Target, a bacterial PIN domain-containing protein: MPGITFDAGGLIAVDRHERRITVLLARASETRARVTIPASVLAQAIRKPERQVRLARLIRQPTTDVIDLDRVDATHVGRLLAVSGTADIVDAHVVVCARRAHQRVVTSDPDDLLRLDPSLEVLVV

Starting binder, a nanobody (VHH): DVQLVESGGGLVQPGGSLRLSCAYSGSTSNIYFMDWYRQAPGKERELVAGIGIGDSNYADSTNYADSVKGRFTISRDSAKNTVYLQMNSLKPEDTAVYYCNAFSLDGIDFYDYWGQGTQVTVSS

A model of the two together, with the target as the first chain:
């Protein structure tokens, strides 16, 4: 049952209460869709968590999976970077998580993700 | 599927006005936002104005880029499934291809539909 994976641009859109992501999250809640957040993405999006109440609410949802960059995923990330000739670990972690979950990636800038995996499905916000 | 047909572009003098139209058809019940974007040569496509569609909390809410506030007005005629962009006090900087966009959701499946674009040229 597919859900959605966030990159940092997607989480920043949540933090800013942007209208596309607000509608998408309301629909995800109504359909109980799974949300995947790579923990590496949180490092890019969180600065003052006490002020980022919308991110905190999203992270706490029972349908949200926060995925660590563990040893297995680090290996997958490293191989993806080597094959693509790129260096962005967090973008590669997003791709690895989204592939495994069979999910589309919510992003504000799809070009770097599509460079890593041209077959990746994206939702541009 | 959603089909979008833009019209109303053209050549106009600085200070002039144009009205763009976007007729939408097909699977329209899932449309949440109708937006106008523009792309000038050598620049990225940018949001100009948007309006909420349907009977949601967003219906008829509008938003504008700072560069067009007070000069452009987005509106819709739901009976005709048409969105309008009234462009007043046009400047050479407004020269671009203007694209109509429909943002729709079916469950969590998220779709953007785009028109072919219509050229607006502001030149003396």
């Amino acid at each position: 049952m597919p859900g959605i994976t966030f990159d940092a641009g997607g989480l920043i859109a949540v933090d800013r209460h942007e209208r596309r992501i607000t509608v998408l999250l309301a629909r995800a809640s109504e359909t109980r869709a799974r949300v995947t957040i790579p923990a590496s993405v949180l490092a890019q999006a969180i600065r003052k968590p006490e002020r980022q109440v919308r991110l905190a609410r999203l992270i706490r949802q029972p349908t949200t999976d926060v995925i660590d960059l563990d040893r297995v995923d680090a290996t997958h990330v490293g191989r993806l970077l080597a094959v693509s000739g790129t260096a962005d670990i967090v973008d590669a972690h997003v791709v690895v998580c989204a592939r495994r979950a069979h999910q589309r990636v919510v992003t504000s800038d799809p070009d770097d993700l599509l460079r890593l995996d041209p077959s990746l499905e994206v939702l541009v916000v | 599927d959603v089909q979008l047909v833009e019209s109303g572009g053209g050549l106009v003098q600085p200070g002039g006005s144009l009205r763009l139209s976007c007729a939408y058809s097909g699977s329209t019940s899932n449309i949440y936002f109708m937006d106008w974007y523009r792309q000038a040569p050598g620049k990225e496509r940018e949001l100009v104005a948007g309006i909420g569609i349907g009977d949601s909390n967003y219906a008829d809410s509008t938003n504008y880029a700072d560069s067009v506030k007070g000069r452009f007005t987005i509106s819709r005629d739901s009976a005709k499934n048409t969105v309008y962009l009234q462009m007043n006090s046009l400047k050479p900087e407004d020269t671009a291809v203007y694209y109509c966009n429909a943002f729709s959701l079916d469950g969590i499946d998220f779709y953007d539909y785009w028109g072919q674009g219509t050229q607006v040229t502001v030149s003396s």

The site centred on a helical stretch of the target, where the basic R19 and R20 lay beside the hydrophobic V23, L24 and A28, and extended to strand residues R104 and L123. The nanobody met the arginines with D35, D109 and D112, and covered the nonpolar surface with aromatic and aliphatic side chains from all three CDRs. Numbering is sequential along each chain and follows no antibody scheme. All structures and effects were computed, and none was measured experimentally. Each variant was built on the best design so far, called the template.

## Variant 1

The predicted effect of combining F103A, L105V and Y111I in CDR3 was negative. In the template, F103 lay against target R20 and L105 covered target V23 and L24, while Y111 only grazed target R104. The variant could not be placed reliably. Shortening the two packing side chains may have left the helix poorly covered.

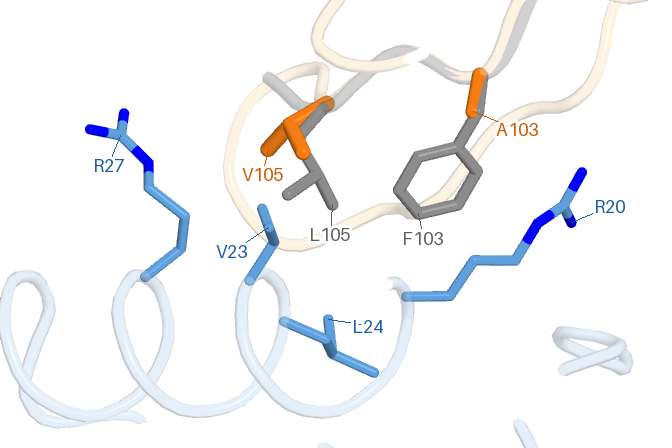
L105V and F103A overlaid on the template pose, with old side chains gray, new ones orange and target R20, V23, L24 and R27 blue. These views use one predicted model apiece and draw its polar contacts as dashes; the description keeps to bonds found in a majority of the models.

## Variant 2

With F33I, L105G and G107Y, predicted affinity decreased. F33 in CDR1 had rested on target R19 and V23, and G107 had sat at the edge of target R27. No dependable complex emerged, but glycine at 105 necessarily removed the side chain covering target V23 and L24, one plausible cost among several.

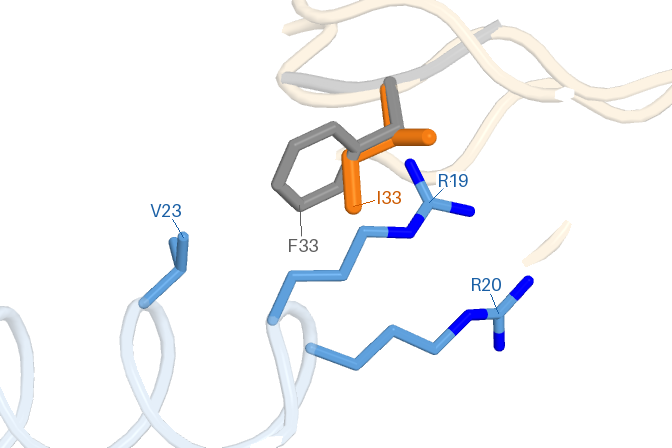
F33I superimposed on the template pose beside target R19, R20 and V23.

## Variant 3

F33Q, D109E and F110Y were together predicted to be deleterious. They made a packing residue polar, lengthened the acid that paired with target R104, and added a hydroxyl to the ring lying on target L24 and L123. The resulting binding mode was uncertain, and no single substitution could be blamed.

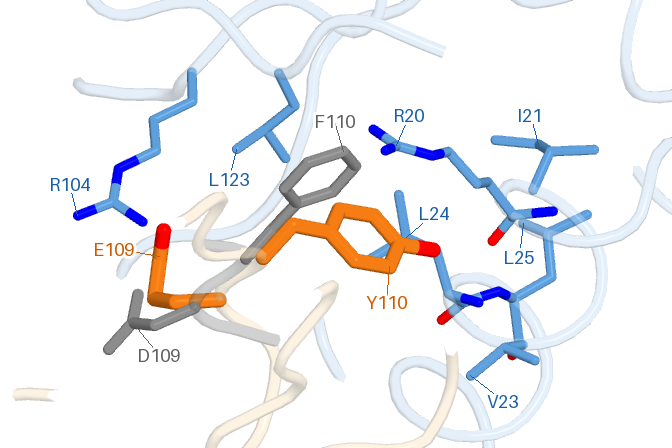
F110Y and D109E on the template pose, with nearby target residues including L24, R104 and L123.

## Variant 4

A variant carrying only G50E, in CDR2, was predicted to bind more weakly. G50 had made marginal contact with target R19. An acid near an arginine might seem favourable, but no reliable pose was found, and there may have been too little room for glutamate.

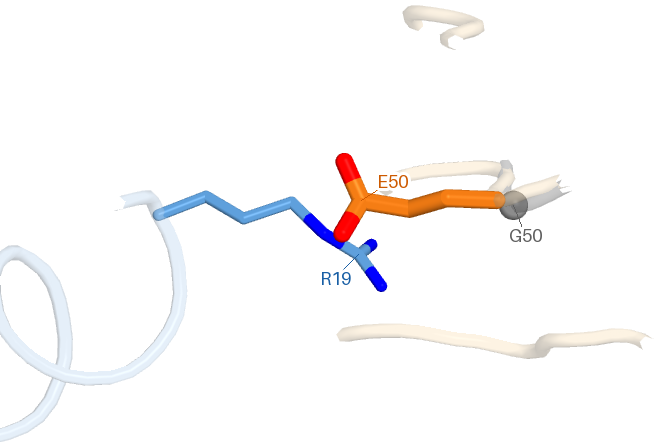
G50E overlaid on the template pose next to target R19.

## Variant 5

F110Y alone was predicted to be neutral. Phenylalanine had contacted target L24 and L123; tyrosine kept L123, gave up L24 and hydrogen-bonded to the backbone of target V124. Elsewhere, binder Y58 reached target T22 and binder I108 reached target L24. The gains and losses apparently balanced, and the starting design remained the template.

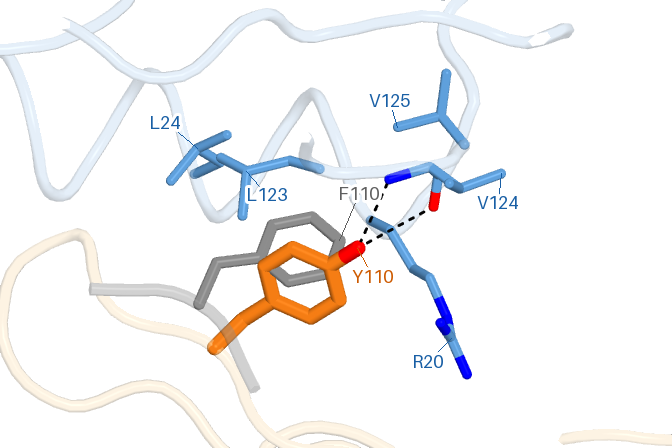
F110Y among target R20, L24, L123, V124 and V125.

## Variant 6

L105Y, F110I and D112W had a negative predicted effect. Tryptophan could not preserve the salt bridge from D112 to target R20, and the other substitutions reshaped two side chains touching target L24. Either lost charge pairing or poorer fit could have mattered, but the complex was too uncertain to tell.

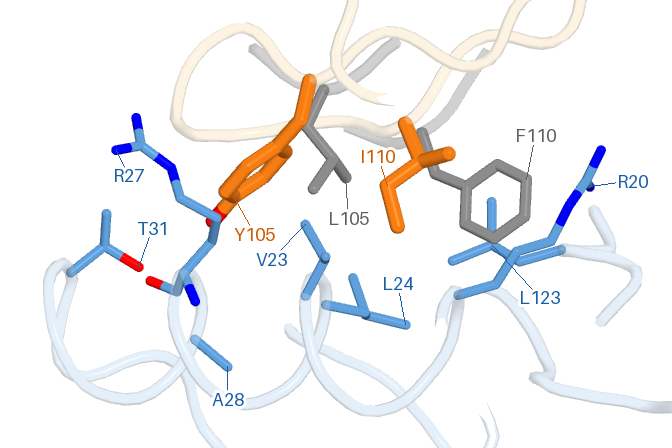
L105Y and F110I laid onto the template pose near target V23, L24, R27 and L123.

## Variant 7

Predicted affinity decreased with G50A, N101L and D112N. Target R20 had been held by a hydrogen bond from N101 and a salt bridge from D112. A leucine side chain cannot hydrogen-bond and asparagine has no charge, so a weaker hold on R20 was a reasonable inference, although no trustworthy pose was available to check it.

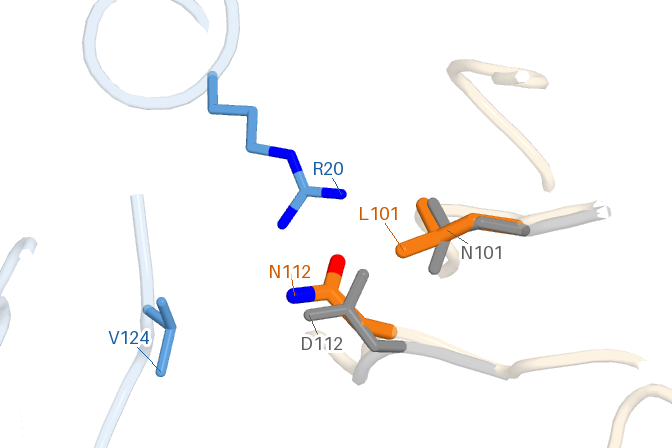
D112N and N101L on the template pose, with target R20 and V124.

## Variant 8

The set Y32V, D35L and F103Y was predicted to be deleterious. D35 had formed salt bridges with target R19 and R20, while Y32 touched target V23 and F103 touched R20. The variant had no well-defined placement. Putting leucine where an acid had met two arginines was a likely cost, though it was not tested alone.

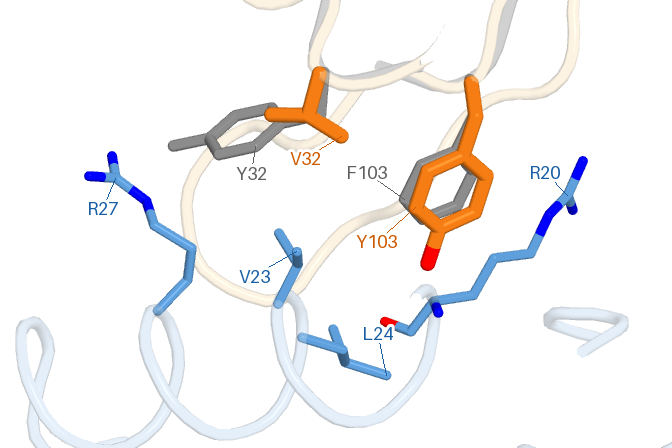
F103Y and Y32V superimposed on the template pose by target R20, V23, L24 and R27.

## Variant 9

With the single CDR3 substitution I108L, predicted affinity increased greatly. Isoleucine had contacted target G3, A28 and A33. Leucine kept G3 and A28, left A33, and added target M1, L24 and R27. Binder Y58 also gained target T22 and binder F110 gained target R20, while N101 lost its hydrogen bond to R20.

The two side chains are isomers, so shape was the likely cause: branching one carbon farther from the backbone seemed to seat leucine better against the helix. This variant became the template.

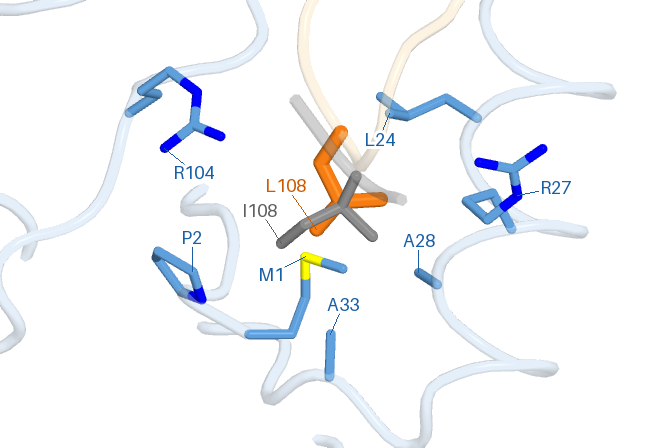
I108L surrounded by target M1, P2, L24, R27, A28, A33 and R104.

## Variant 10

I51P, Y58F and F103L had a strongly negative predicted effect. Position 51 lost its slight contact with target R19, F58 kept target T22 but traded V23 for A26, and position 103 moved from target R20 to R19. Binder L108 left target L24, R27 and A28 for P2 and R104, and binder D55 approached the like-charged target E30. This suggested that the whole interface had shifted, without showing which substitution moved it.

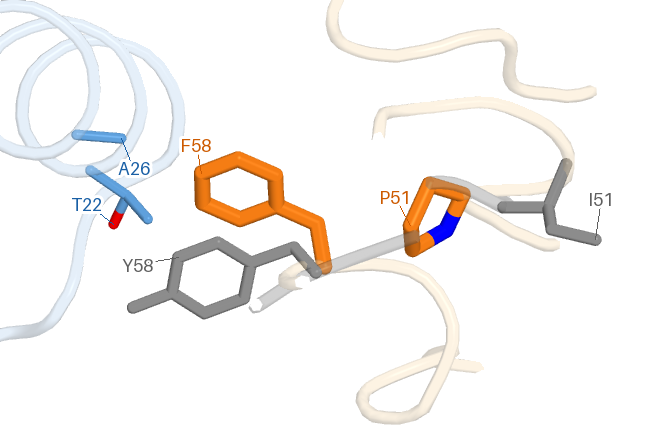
Y58F and I51P near target T22 and A26, with the old binder laid onto the new pose.

## Variant 11

Y32N, in CDR1, left predicted affinity about unchanged and was not kept. Tyrosine had rested on target V23 and hydrogen-bonded to target R27, whereas asparagine only brushed V23. The backbone of binder G107 picked up a hydrogen bond to R27, which may have compensated.

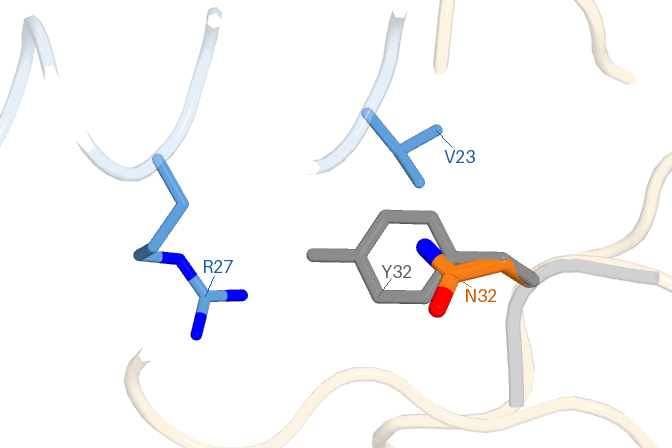
Y32N beside target V23 and R27.

## Variant 12

The variant with Y32F, F33L and G107S was predicted to bind much more weakly. It lacked the hydroxyl available to target R27 and the ring covering target R19 and V23, and it replaced a flexible CDR3 glycine. No credible pose was obtained. Since Y32 had just proved replaceable, suspicion fell more on the other substitutions or on the combination.

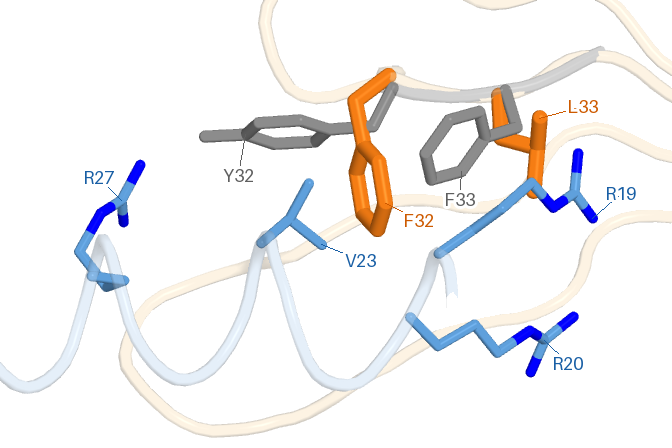
Y32F and F33L overlaid on the template pose with target R19, R20, V23 and R27.

## Variant 13

Y32E, S104A and F110I were jointly predicted to be beneficial. E32 formed a salt bridge with target R27 in place of tyrosine's hydrogen bond and its contact with target V23. I110 kept only target L123, where phenylalanine had also touched R20, L24 and V125. Binder position 104 had no persistent contact before or after. Binder N63 settled against target R19, and N101 regained its hydrogen bond to target R20.

The new charge pair was a plausible contributor, but its effect was not isolated. All three substitutions entered the template.

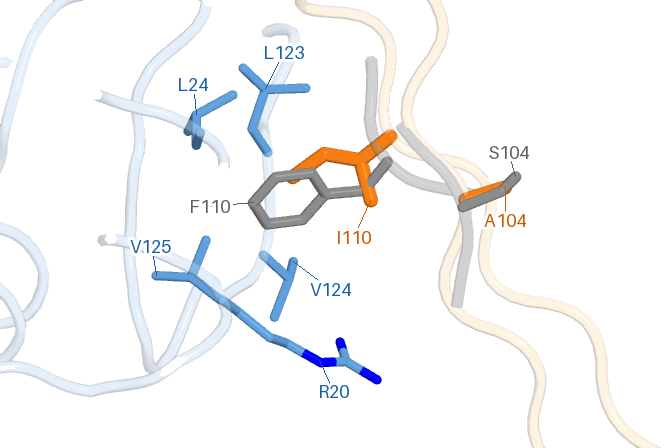
F110I and S104A with target R20, L24, L123, V124 and V125.

## Variant 14

With N57E, Y58F and G107M, the nanobody was predicted to bind more tightly. In CDR2, N57 had made no lasting contact, whereas E57 hydrogen-bonded to target H17. F58 retained tyrosine's contacts with target R19, T22 and V23 and added H17. In CDR3, where glycine had only skimmed target R27, M107 reached target M1 and T31, and the backbone of binder L108 gained a hydrogen bond to target R104.

The longer side chains appeared to widen the interface at both ends of the helical stretch. All three substitutions were carried forward.

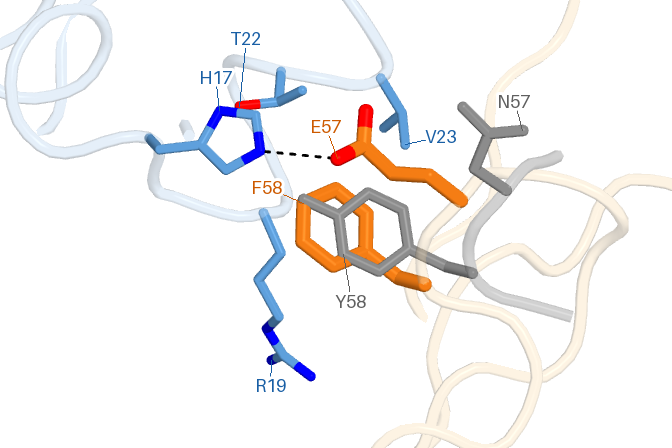
Y58F and N57E next to target H17, R19, T22 and V23.

## Variant 15

Predicted affinity decreased sharply with G50E, S56F and L105D. L105 had covered target V23, L24 and R27, while G50 and S56 made only glancing contacts. The variant could not be positioned with confidence. Burying aspartate against nonpolar residues was probably costly despite the nearby arginine, and G50E had already been unfavourable alone.

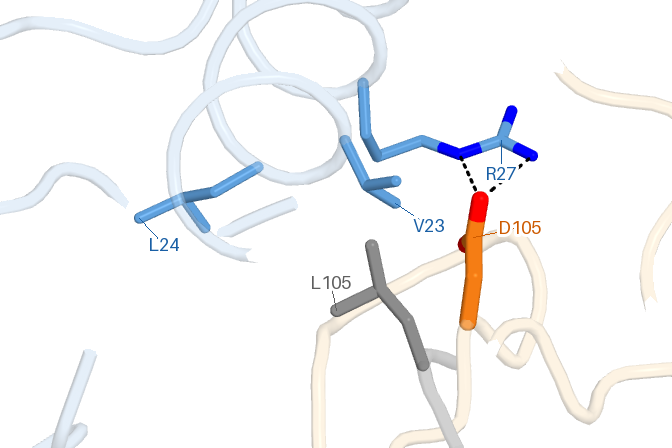
L105D facing target V23, L24 and R27.

## Variant 16

D35R, in CDR1, was predicted to be strongly deleterious. D35 had formed a salt bridge with target R19. No reliable complex resulted, but the charge reversal would be expected to replace that attraction with repulsion and to add considerable bulk.

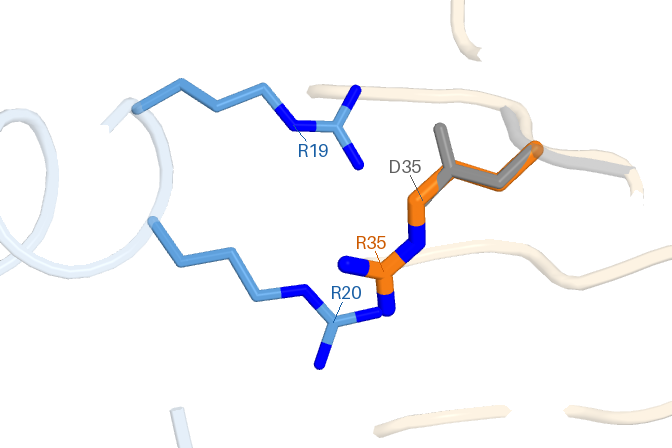
D35R laid onto the template pose near target R19 and R20.

## Variant 17

The predicted effect of F103Q, I110V and D112E was strongly negative. Q103 hydrogen-bonded to target R20 where the ring had packed, but E112 lost the salt bridge to that arginine and binder N101 lost its hydrogen bond. I110 had rested on target L123, whereas V110 scarcely reached it or L24. Keeping the charge at 112 was not enough in this combination, suggesting that the contacts around R20 depended on precise geometry. The template was retained.

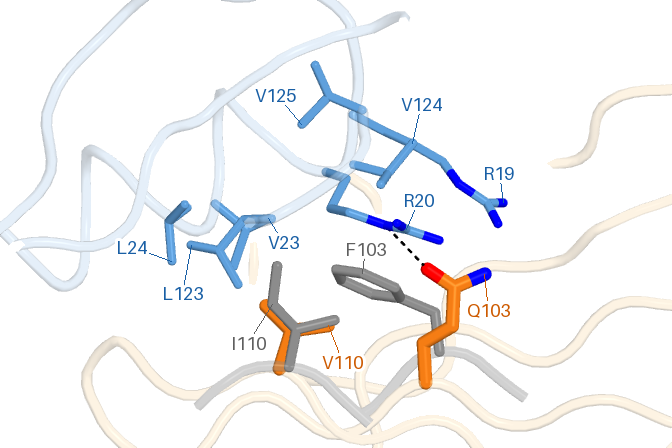
I110V and F103Q with target residues including R19, R20, L24 and L123.

## Final design

The best design was variant 14, which carried Y32E, N57E, Y58F, S104A, G107M, I108L and F110I. It was predicted to bind much more tightly than the start, with a confidently modelled interface.

Final sequence: DVQLVESGGGLVQPGGSLRLSCAYSGSTSNIEFMDWYRQAPGKERELVAGIGIGDSEFADSTNYADSVKGRFTISRDSAKNTVYLQMNSLKPEDTAVYYCNAFALDMLDIYDYWGQGTQVTVSS

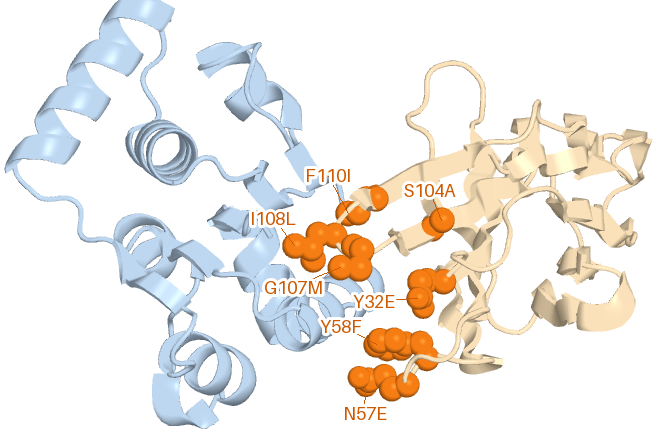
The whole final complex, with the target pale blue, the binder pale orange and side chains that differ from the start as orange spheres.

## What this target wants from a binder

The predictions favoured acidic side chains matched to the target's arginines: binder D35 to R19, D112 to R20, E32 to R27 and D109 to R104. Target R20 was further held by the ring of binder F103 and a hydrogen bond from N101.

Between these charges, they favoured hydrophobic cover, with binder F33 and F58 over target R19 and V23, and leucines at 105 and 108 along target V23, L24, R27 and A28. I108L was the only substitution shown to help by itself. Binder position 110 accepted phenylalanine, tyrosine or isoleucine against target L123. At the rim, the long side chains of binder E57 and M107 belonged to a beneficial set.

The predictions argued most directly against arginine at binder position 35 and glutamate at 50. From combined substitutions, and so less certainly, they also disfavoured replacing F33 or F103, putting a small, charged or bulkier residue at 105, and altering D112.